# Fitting an Antibody to Ribonuclease VapC

How do you grip a surface where greasy side chains sit among charged ones? This site on the bacterial ribonuclease VapC mixes phenylalanine and leucine with arginine, aspartate and exposed backbone. A binder has to cover the nonpolar patches while finding partners for the polar groups it cuts off from water.

The target sequence: MVVDTSAVLAVLLGAPPAAALVEQLHAAVQPAVAAPTRTEILLVALVKLGEVGRNRAEQFLEQQVILTIPWDQALADAAADAFQRFGRGRHPAGLNFGDCFSYALARHFRVPLLFVGDDFSRTDLPSLR

The starting antibody Fv: VH: EVQLVQSGAEVKKPGESLRISCKGSGYTFTDLTIEWVRQMPGKGLEWMGDINPKTGIATYSPSFQGHVTISADKSISTAYLQWSSLKASDTAMYYCARPLNPYTSALGYWGQGTLVTVSS VL: DIVMTQTPLSLPVTPGEPASISCKSSQSILYAVMRALLNTWYLQKPGQSPQLLIYWVSKRASGVPDRFSGSGSGTDFTLKISRVEAEDVGVYYCQNVPDGRLTFGQGTKLEIK

Computed backbone of the complex, before any changes:
């Protein structure tokens, strides 16, 4: 299972879907994030909640045993192709820069994607629900 | 019970068009991808491409890009594999398949196969 | 391109004896954890569609006898049959997902001697 920034932040901020997201995360065999997605999670947590928020994000990733996937050229190119196909201003899915890493990882390994919102549901990725 | 039922065997000539079908039942058709796999006579399995039936978006193996079209009609729970112009080298068994569940790409359910014979 | 290489391609076996099939990916070790989770084995019996045997490296599909076991890590995977039975005849395929494509090995034809 690939975990998008939107899902992690929803849990950290206690947003309405948080309990359901944690339940789905616990059902996963091996939750994972792209290395760039880990950076985005930590930066957004820092900006929104300060150093305490960043520390909570790091603790969450560790406690949930979320694997960080290294980002090579093949995955970088896959993320660029994701924007070309589904990017904001190009397709109704409207993926932003950060979304493309989560999409590419899920597509590359054919694993489900955990997210909040509608963007990924308009791509070629199957939904968990 | 989950089933994938494919259309019957086809005998065609080079240059003719063909569309074969794969009807899914026993599950929510739009929840999982449909995969197409070719097996040439006496050969192994070859992935051709897939489709998300919910969005209609297909992905192709580079070997089949531009030669075949994968589509779906979710209103009748059916996926299609289509050629606009068949070649003799398209003679093969064609399988549709879907993942066992949403958490794996392992193909748990397979159609019975459609034999396509293309000869002059 | 990335290939899955199976050995042997032909495997004659005496009933009751063990059998072992190797599958190797041509990809680097970089994503070993993810690739191990994606390793899959199928059996195609004569005249039949392929059937799922093993997924997630070592998990048996429903109805698969416990004489079938999968193992491996990184780029090297193995299917073992502890005691071959006549009904195990057919072609065995490994599969992985190297780059979003489903990639099959060449197949191993298991036959009774």
């Amino acid at each position: 299972m690939v975990v998008d920034t939107s899902a992690v932040l929803a849990v950290l901020l206690g947003a309405p879907p948080a309990a359901a997201l944690v339940e789905q995360l616990h059902a996963a065999v091996q939750p994972a994030v792209a290395a760039p997605t880990r950076t985005e999670i930590l930066l957004v947590a820092l900006v929104k909640l300060g150093e305490v928020g960043r520390n909570r994000a790091e603790q969450f990733l560790e406690q949930q045993v979320i694997l960080t996937i290294p980002w090579d050229q093949a995955l970088a190119d896959a993320a660029a192709d994701a924007f070309q196909r589904f990017g904001r201003g190009r397709h109704p899915a409207g993926l932003n820069f950060g979304d493309c890493f989560s999409y590419a990882l899920a597509r590359h390994f054919r694993v489900p994607l955990l997210f909040v919102g509608d963007d990924f549901s308009r791509t070629d990725l199957p939904s968990l629900r | 019970e989950v089933q994938l039922v494919q259309s019957g065997a086809e005998v065609k000539k080079p240059g003719e068009s063909l569309r074969i079908s794969c009807k899914g039942s026993g599950y929510t058709f739009t929840d999982l991808t449909i995969e197409w796999v070719r097996q040439m006579p006496g050969k192994g399995l070859e992935w051709m491409g897939d489709i998300n039936p919910k969005t209609g978006i297909a992905t192709y193996s580079p070997s089949f890009q531009g030669h075949v079209t994968i589509s779906a009609d979710k209103s009748i729970s059916t996926a299609y594999l289509q050629w606009s112009s068949l070649k003799a080298s398209d003679t093969a068994m064609y399988y549709c398949a879907r993942p066992l569940n949403p958490y794996t790409s392992a193909l748990g359910y397979w159609g019975q196969g459609t034999l396509v014979t293309v000869s002059s | 391109d990335i290939v899955m290489t199976q050995t042997p391609l032909s495997l004659p076996v005496t009933p009751g004896e063990p059998a072992s099939i190797s599958c190797k990916s041509s990809q680097s070790i970089l994503y070993a954890v993810m690739r191990a989770l994606l390793n899959t084995w199928y059996l195609q019996k004569p005249g039949q569609s392929p059937q799922l045997l093993i997924y997630w490296v070592s998990k048996r599909a429903s109805g698969v006898p416990d004489r079938f076991s999968g193992s491996g890590s990184g780029t090297d995977f193995t299917l073992k049959i502890s005691r071959v039975e006549a009904e195990d005849v057919g072609v065995y395929y490994c599969q992985n997902v190297p780059d979003g494509r489903l990639t099959f090995g060449q197949g191993t034809k298991l036959e009774i001697k």

HC and LC mark the antibody's heavy and light chains, and residues without either label belong to VapC. Numbering runs sequentially along each chain, following no antibody scheme. Nothing here is measured: the structures are predicted, and each outcome comes from comparing computed interfaces.

In the starting model, the LC loop CDR-L1 covers I69, F109 and V111, while CDR-L3 runs alongside H108. Acidic HC residues meet R107 and R110. Each round mutates the current lead, the best design so far.

## 1. LC L38->Q

Problem: What happens when LC L38->Q puts an amide in CDR-L1?

Solution: The mutation is predicted to be tolerated, and the starting design stays the lead. Leucine rests against F109. Glutamine keeps that contact and adds a hydrogen bond to the F109 backbone, while HC Y103 reaches P112. The new bond may only repay the cost of stripping water from the amide.

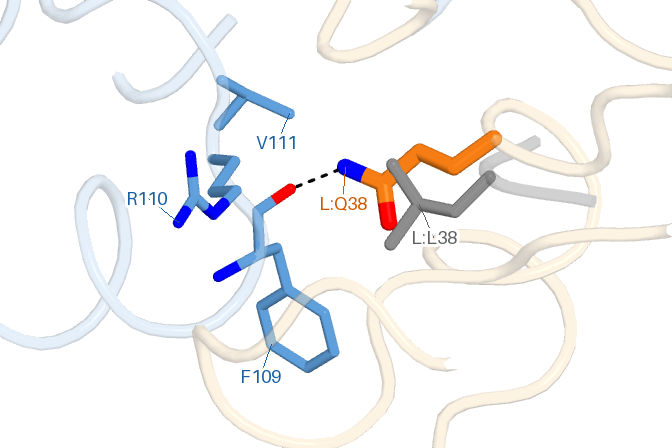
LC L38->Q beside F109, R110 and V111, with the old side chain gray, the new one orange and target residues blue. These views use one predicted model apiece and draw its polar contacts as dashes; the text counts only contacts that most of the models share.

## 2. LC L37->T, LC V97->E and LC R101->N

Problem: How does LC L37->T in CDR-L1 combine with LC V97->E and LC R101->N in CDR-L3?

Solution: The trio is predicted to be severely damaging and is dropped. In the lead, LC L37 touches Q30, LC V97 lies against F109 and R110, and LC R101 grazes R110. The variant cannot be placed reliably on VapC. Burying glutamate beside F109 could be costly, but no mutation is tested alone.

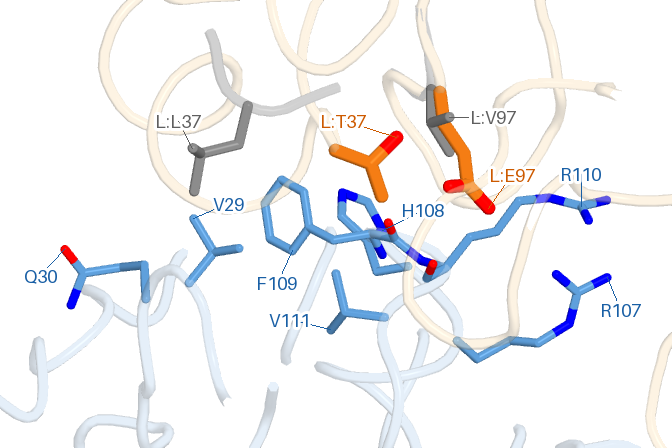
LC V97->E and LC L37->T, overlaid on the lead's pose near Q30, F109 and R110.

## 3. HC D31->F, LC D99->T and LC L102->E

Problem: What comes of HC D31->F in CDR-H1, with LC D99->T and LC L102->E in CDR-L3?

Solution: This variant falls far behind in the prediction and is discarded. HC D31 originally skims P126, S127 and R129, LC D99 brushes H108, and LC L102 sits against R110. With no dependable model of the new complex, the cause stays open. Placing an acid near R110 evidently does not guarantee a gain.

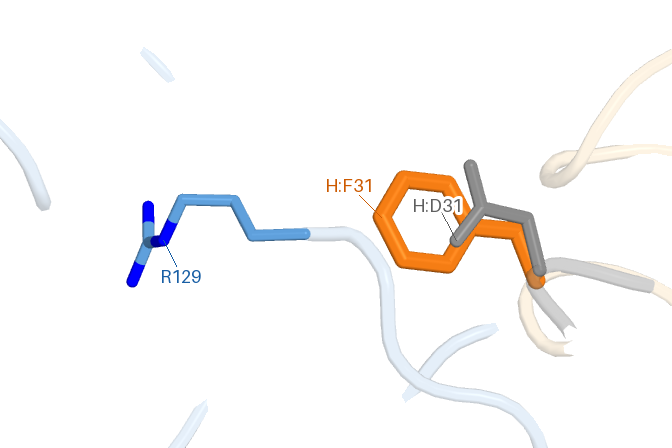
HC D31->F near R129, superimposed on the lead's pose.

## 4. HC I57->N, HC Y103->V and LC Y31->L

Problem: What if HC I57->N, HC Y103->V and LC Y31->L alter CDR-H2, CDR-H3 and CDR-L1 together?

Solution: The design underperforms badly in silico, so the lead stands. HC I57 normally covers F86, T123 and D124, and HC Y103 meets L128. LC Y31 nestles among I69, P70, D72, L75 and F109, hydrogen bonding to P70 and D72. Leucine lacks its ring and hydroxyl, a plausible loss, though the variant's placement is uncertain and any of the mutations could be responsible.

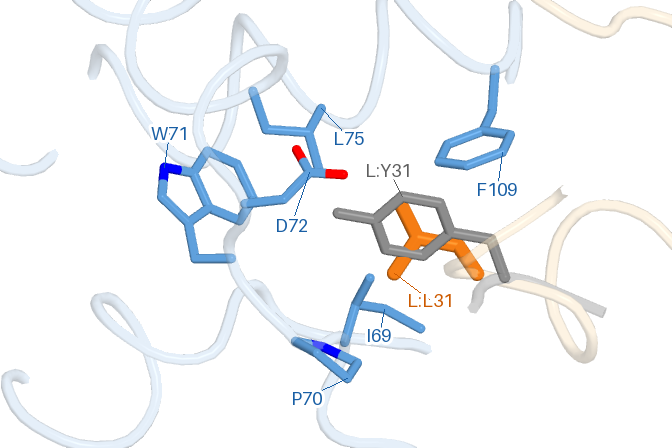
LC Y31->L among I69, P70, D72, L75 and F109.

## 5. LC D99->R

Problem: Does reversing a CDR-L3 charge with LC D99->R matter?

Solution: The prediction is essentially level, leaving the lead unchanged. Arginine lies against H108, which aspartate hardly reaches, and LC M34 picks up L67. Meanwhile, LC L30 leaves P70, LC V97 leaves F109, and the LC P98 backbone loses its hydrogen bond to H108. Gains and losses appear to cancel.

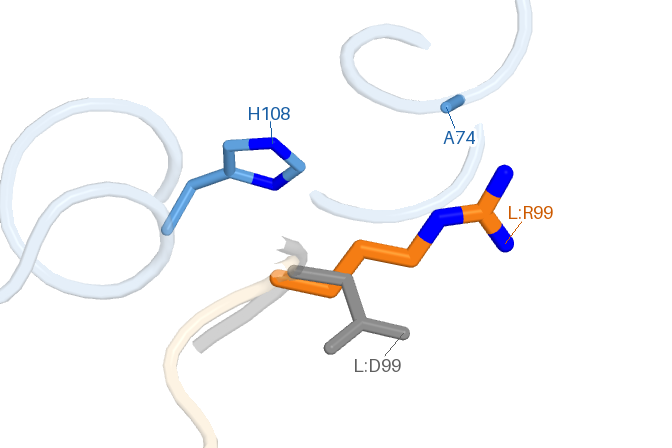
LC D99->R with A74 and H108.

## 6. HC T33->M

Problem: What does a longer side chain, HC T33->M, do in CDR-H1?

Solution: It makes no clear difference in silico and is not kept. Threonine only brushes P126, and methionine only brushes R107 and D124. HC T59 also loses its hydrogen bond to D124. The extra length seems to find nowhere to settle.

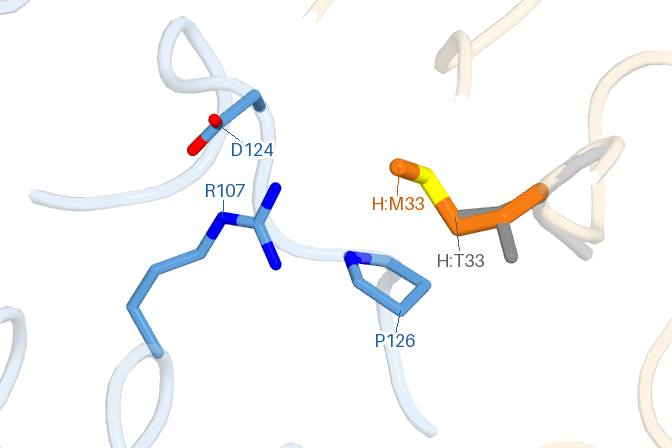
HC T33->M near R107, D124 and P126.

## 7. LC P98->D

Problem: How does CDR-L3 respond when LC P98->D trades a rigid ring for an acid?

Solution: The mutation is predicted to be advantageous, and this design becomes the current lead. Proline bonds to H108 through its backbone, whereas aspartate uses its side chain. A carboxylate is a good hydrogen bond partner for histidine, and removing proline may also let the loop relax.

Elsewhere, HC N52 shifts its hydrogen bond from the L125 backbone to that of D124. The gain comes despite HC D50 losing its salt bridge to R107 and HC I57 slipping off T123.

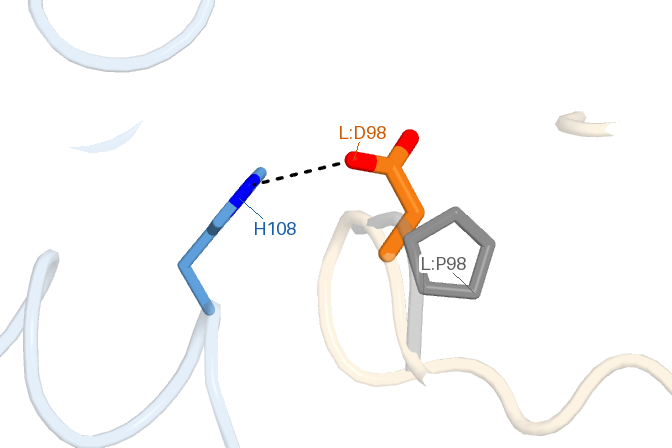
LC P98->D beside H108.

## 8. LC L38->Q, LC N39->R and LC D99->R

Problem: With LC D98 in place, what do LC L38->Q, LC N39->R and LC D99->R do together?

Solution: They come out ahead in the prediction, and all are carried forward. LC Q38 again adds a hydrogen bond to the F109 backbone. LC R99 leans on H108, replacing the aspartate's backbone hydrogen bond. LC position 39, in CDR-L1, has no persistent target contact before or after.

HC D50 regains R107, HC T33 meets P126, and HC N52 now rests on D124 instead of bonding to its backbone. LC L37 leaves Q30, and LC V97 leaves F109. LC L38->Q and LC D99->R are each neutral in the starting design, so the benefit could reflect an indirect effect of LC R39, the combination, or the presence of LC D98.

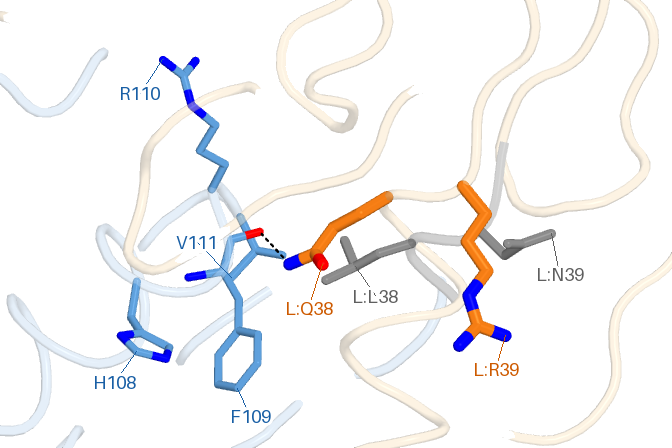
LC L38->Q and LC N39->R with H108, F109, R110 and V111.

## 9. HC I57->K

Problem: What is the effect of a positive charge in CDR-H2, through HC I57->K?

Solution: It is predicted to destabilize the complex and is rejected. Isoleucine spans F86, T123 and D124, but lysine retains only F86. HC T55 lets go of R122 and T123, and HC T33 of P126. New hydrogen bonds from HC N52 and HC K54 to the target backbone do not compensate. A branched, nonpolar side chain probably fits better here, and nearby R85 and R122 may repel lysine.

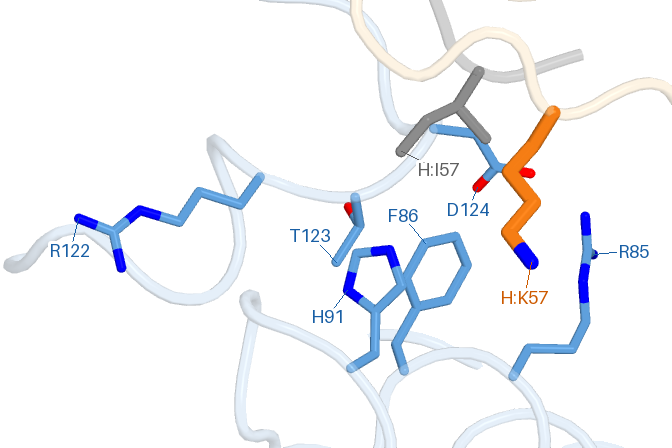
HC I57->K among R85, F86, R122, T123 and D124.

## 10. LC V33->P

Problem: What follows when LC V33->P constrains the CDR-L1 backbone?

Solution: The variant ties with the current lead in silico and is set aside. Valine touches Q30 and L67, while proline keeps only L67. Both are small and nonpolar, which may be all this position needs.

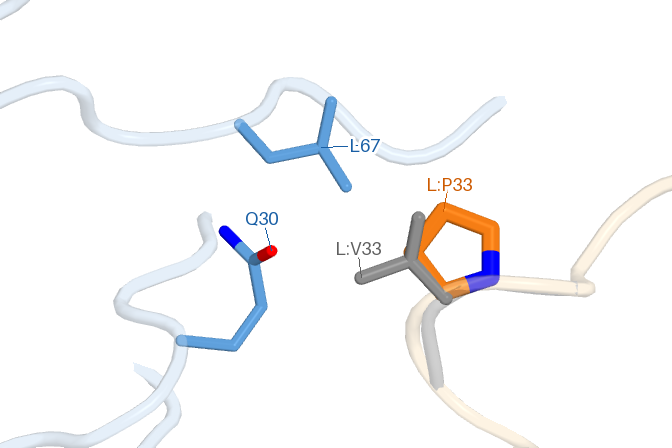
LC V33->P next to Q30 and L67.

## 11. HC S105->M

Problem: How does added bulk from HC S105->M affect CDR-H3?

Solution: It is predicted to be tolerated, without displacing the lead. Methionine rests on R110, as serine does. The LC G100 backbone gains a hydrogen bond to R107, but packing is lost between LC Q38 and F109 and between LC L102 and R110. The bulk seems merely to redistribute contact.

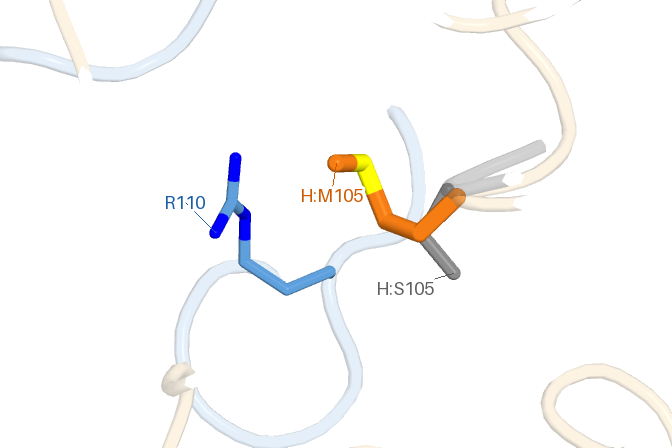
HC S105->M beside R110.

## 12. HC K54->R

Problem: Does exchanging basic residues in CDR-H2, with HC K54->R, change anything?

Solution: The predicted effect is neutral, so lysine stays. It scarcely reaches S127, whereas arginine contacts S121 and hydrogen bonds to the backbones of S121 and L125. The contacts alone do not explain the tie, though water may serve those backbone groups equally well.

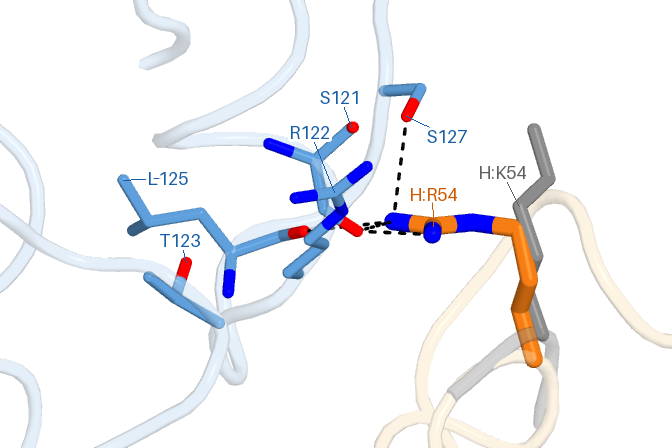
HC K54->R near S121, L125 and S127.

## 13. HC T33->L, LC R35->L and LC L37->Y

Problem: What do HC T33->L in CDR-H1, and LC R35->L and LC L37->Y in CDR-L1, add up to?

Solution: The set comes out even in the prediction and is not adopted. The new leucines preserve the old contacts, HC L33 with P126 and LC L35 with F109. Where LC L37 touches only V29, tyrosine also reaches Q30 and V111 and bonds to the Q30 backbone. Other LC residues gain contacts too, while HC T59 loses R107. A more extensive interface is not automatically a better one.

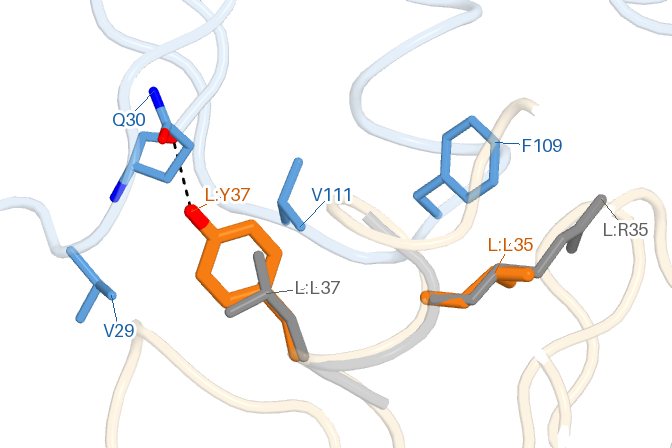
LC L37->Y and LC R35->L with V29, Q30, F109 and V111.

## 14. HC T33->Y, HC N52->H and HC Y103->E

Problem: What if each HC loop changes, through HC T33->Y, HC N52->H and HC Y103->E?

Solution: The combination underperforms in silico, and the current lead holds. HC Y33 keeps P126 and adds hydrogen bonds to R107 and the D124 backbone. HC H52 stays on D124 but lacks asparagine's bond to the L125 backbone. HC E103 touches P112, giving up tyrosine's contact with L128. HC T55 also shifts from R122 and T123 to D124, and HC I57 loses T123. Disruption along this stretch may outweigh the new bonds, though no single mutation can be blamed.

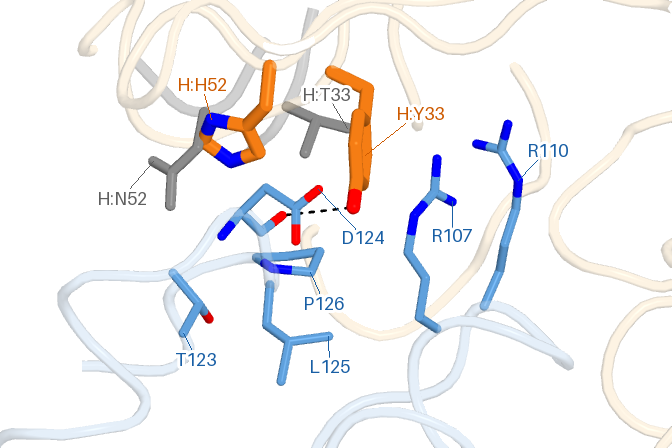
HC T33->Y and HC N52->H near R107, D124, L125 and P126.

## 15. LC Y31->K, LC G100->D and LC R101->E

Problem: How do new charges from LC Y31->K in CDR-L1, and LC G100->D and LC R101->E in CDR-L3, fare?

Solution: They are predicted to destabilize the complex greatly and are abandoned. No trustworthy arrangement emerges, so only the old contacts offer clues. Lysine is unlikely to reproduce the fit of LC Y31 among I69, P70, D72, L75 and F109. LC G100 bonds through its backbone to H108 and R110, in a geometry that a side chain might disturb. LC R101 has only glancing contact with R110, but could also contribute.

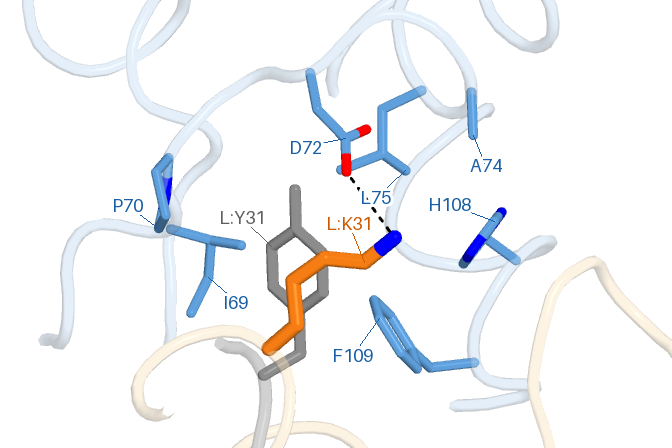
LC Y31->K among I69, P70, D72, L75 and F109.

## 16. HC D31->Q

Problem: What does neutralizing a CDR-H1 acid with HC D31->Q do?

Solution: The prediction hardly moves, and the lead is retained. Aspartate skims P126, S127 and R129, and glutamine skims only P126 and S127. This position is probably too peripheral for the swap to matter.

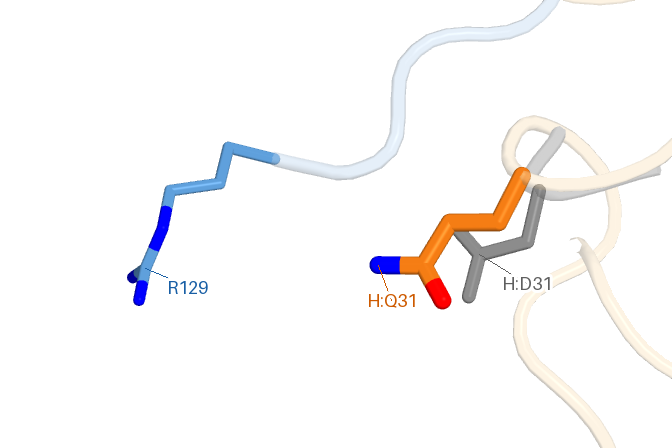
HC D31->Q near R129.

## 17. HC D50->S

Problem: What happens when HC D50->S replaces a CDR-H2 acid with a small alcohol?

Solution: The mutation is predicted to be tolerated but is not taken up. Aspartate forms salt bridges with R107 and R110, whereas serine merely grazes R110, and HC T59 loses contact with R107. Those bridges may earn little more than the cost of burying their charges, especially with HC E35 still paired to R110.

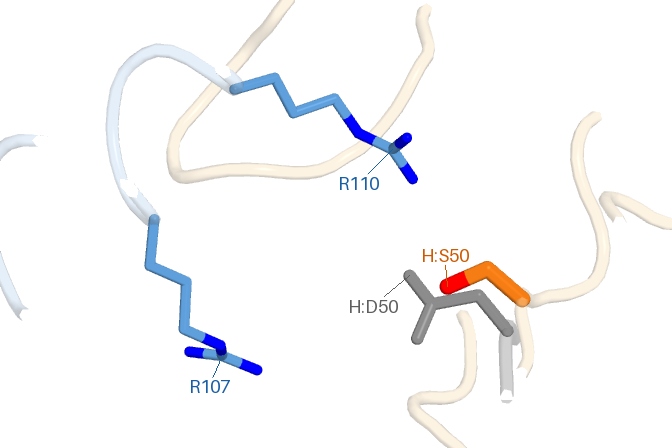
HC D50->S beside R107 and R110.

## The final design

The best design overall is the lead from round 8: VH: EVQLVQSGAEVKKPGESLRISCKGSGYTFTDLTIEWVRQMPGKGLEWMGDINPKTGIATYSPSFQGHVTISADKSISTAYLQWSSLKASDTAMYYCARPLNPYTSALGYWGQGTLVTVSS VL: DIVMTQTPLSLPVTPGEPASISCKSSQSILYAVMRALQRTWYLQKPGQSPQLLIYWVSKRASGVPDRFSGSGSGTDFTLKISRVEAEDVGVYYCQNVDRGRLTFGQGTKLEIK

It carries LC P98->D from round 7, plus LC L38->Q, LC N39->R and LC D99->R. It far outperforms the start in silico, although confidence in its modelled interface is only moderate. Neither LC D98 nor LC R39 shows a steady target contact in the final model, so any contribution from them may come through loop shape.

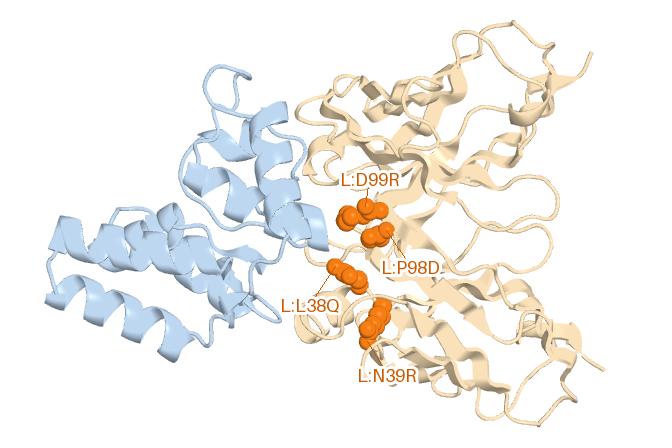
The final complex, with VapC pale blue, the antibody pale orange and side chains that differ from the start as orange spheres.

## What VapC wants from a binder

The predictions favor designs that cover the patch around I69 and F109 with aromatic LC Y31 and nonpolar LC M34, while LC position 38 accepts leucine or glutamine. Near H108, they prefer aspartate to proline at LC position 98, the only gain traced to a single mutation. LC Q38, LC R39 and LC R99 are favored as a set. The best design also keeps the backbone hydrogen bonds of LC G100 and surrounds R110 with nonpolar LC V97 and LC L102 and acidic HC E35.

Across F86 and the stretch from R122 to L128, the favored arrangement has branched, nonpolar HC I57, small polar HC N52 and HC T55 bonding to the target backbone, and aromatic HC Y103 on L128.

The predictions argue against lysine at HC position 57. They also warn against replacing LC Y31 or HC Y103, or putting acids at LC positions 97 and 100 to 102, although that evidence comes only from grouped mutations. Extra contacts at HC position 54 or LC position 37 bring no clear computed gain, so preserving the existing nonpolar fit looks more valuable than adding hydrogen bonds around it.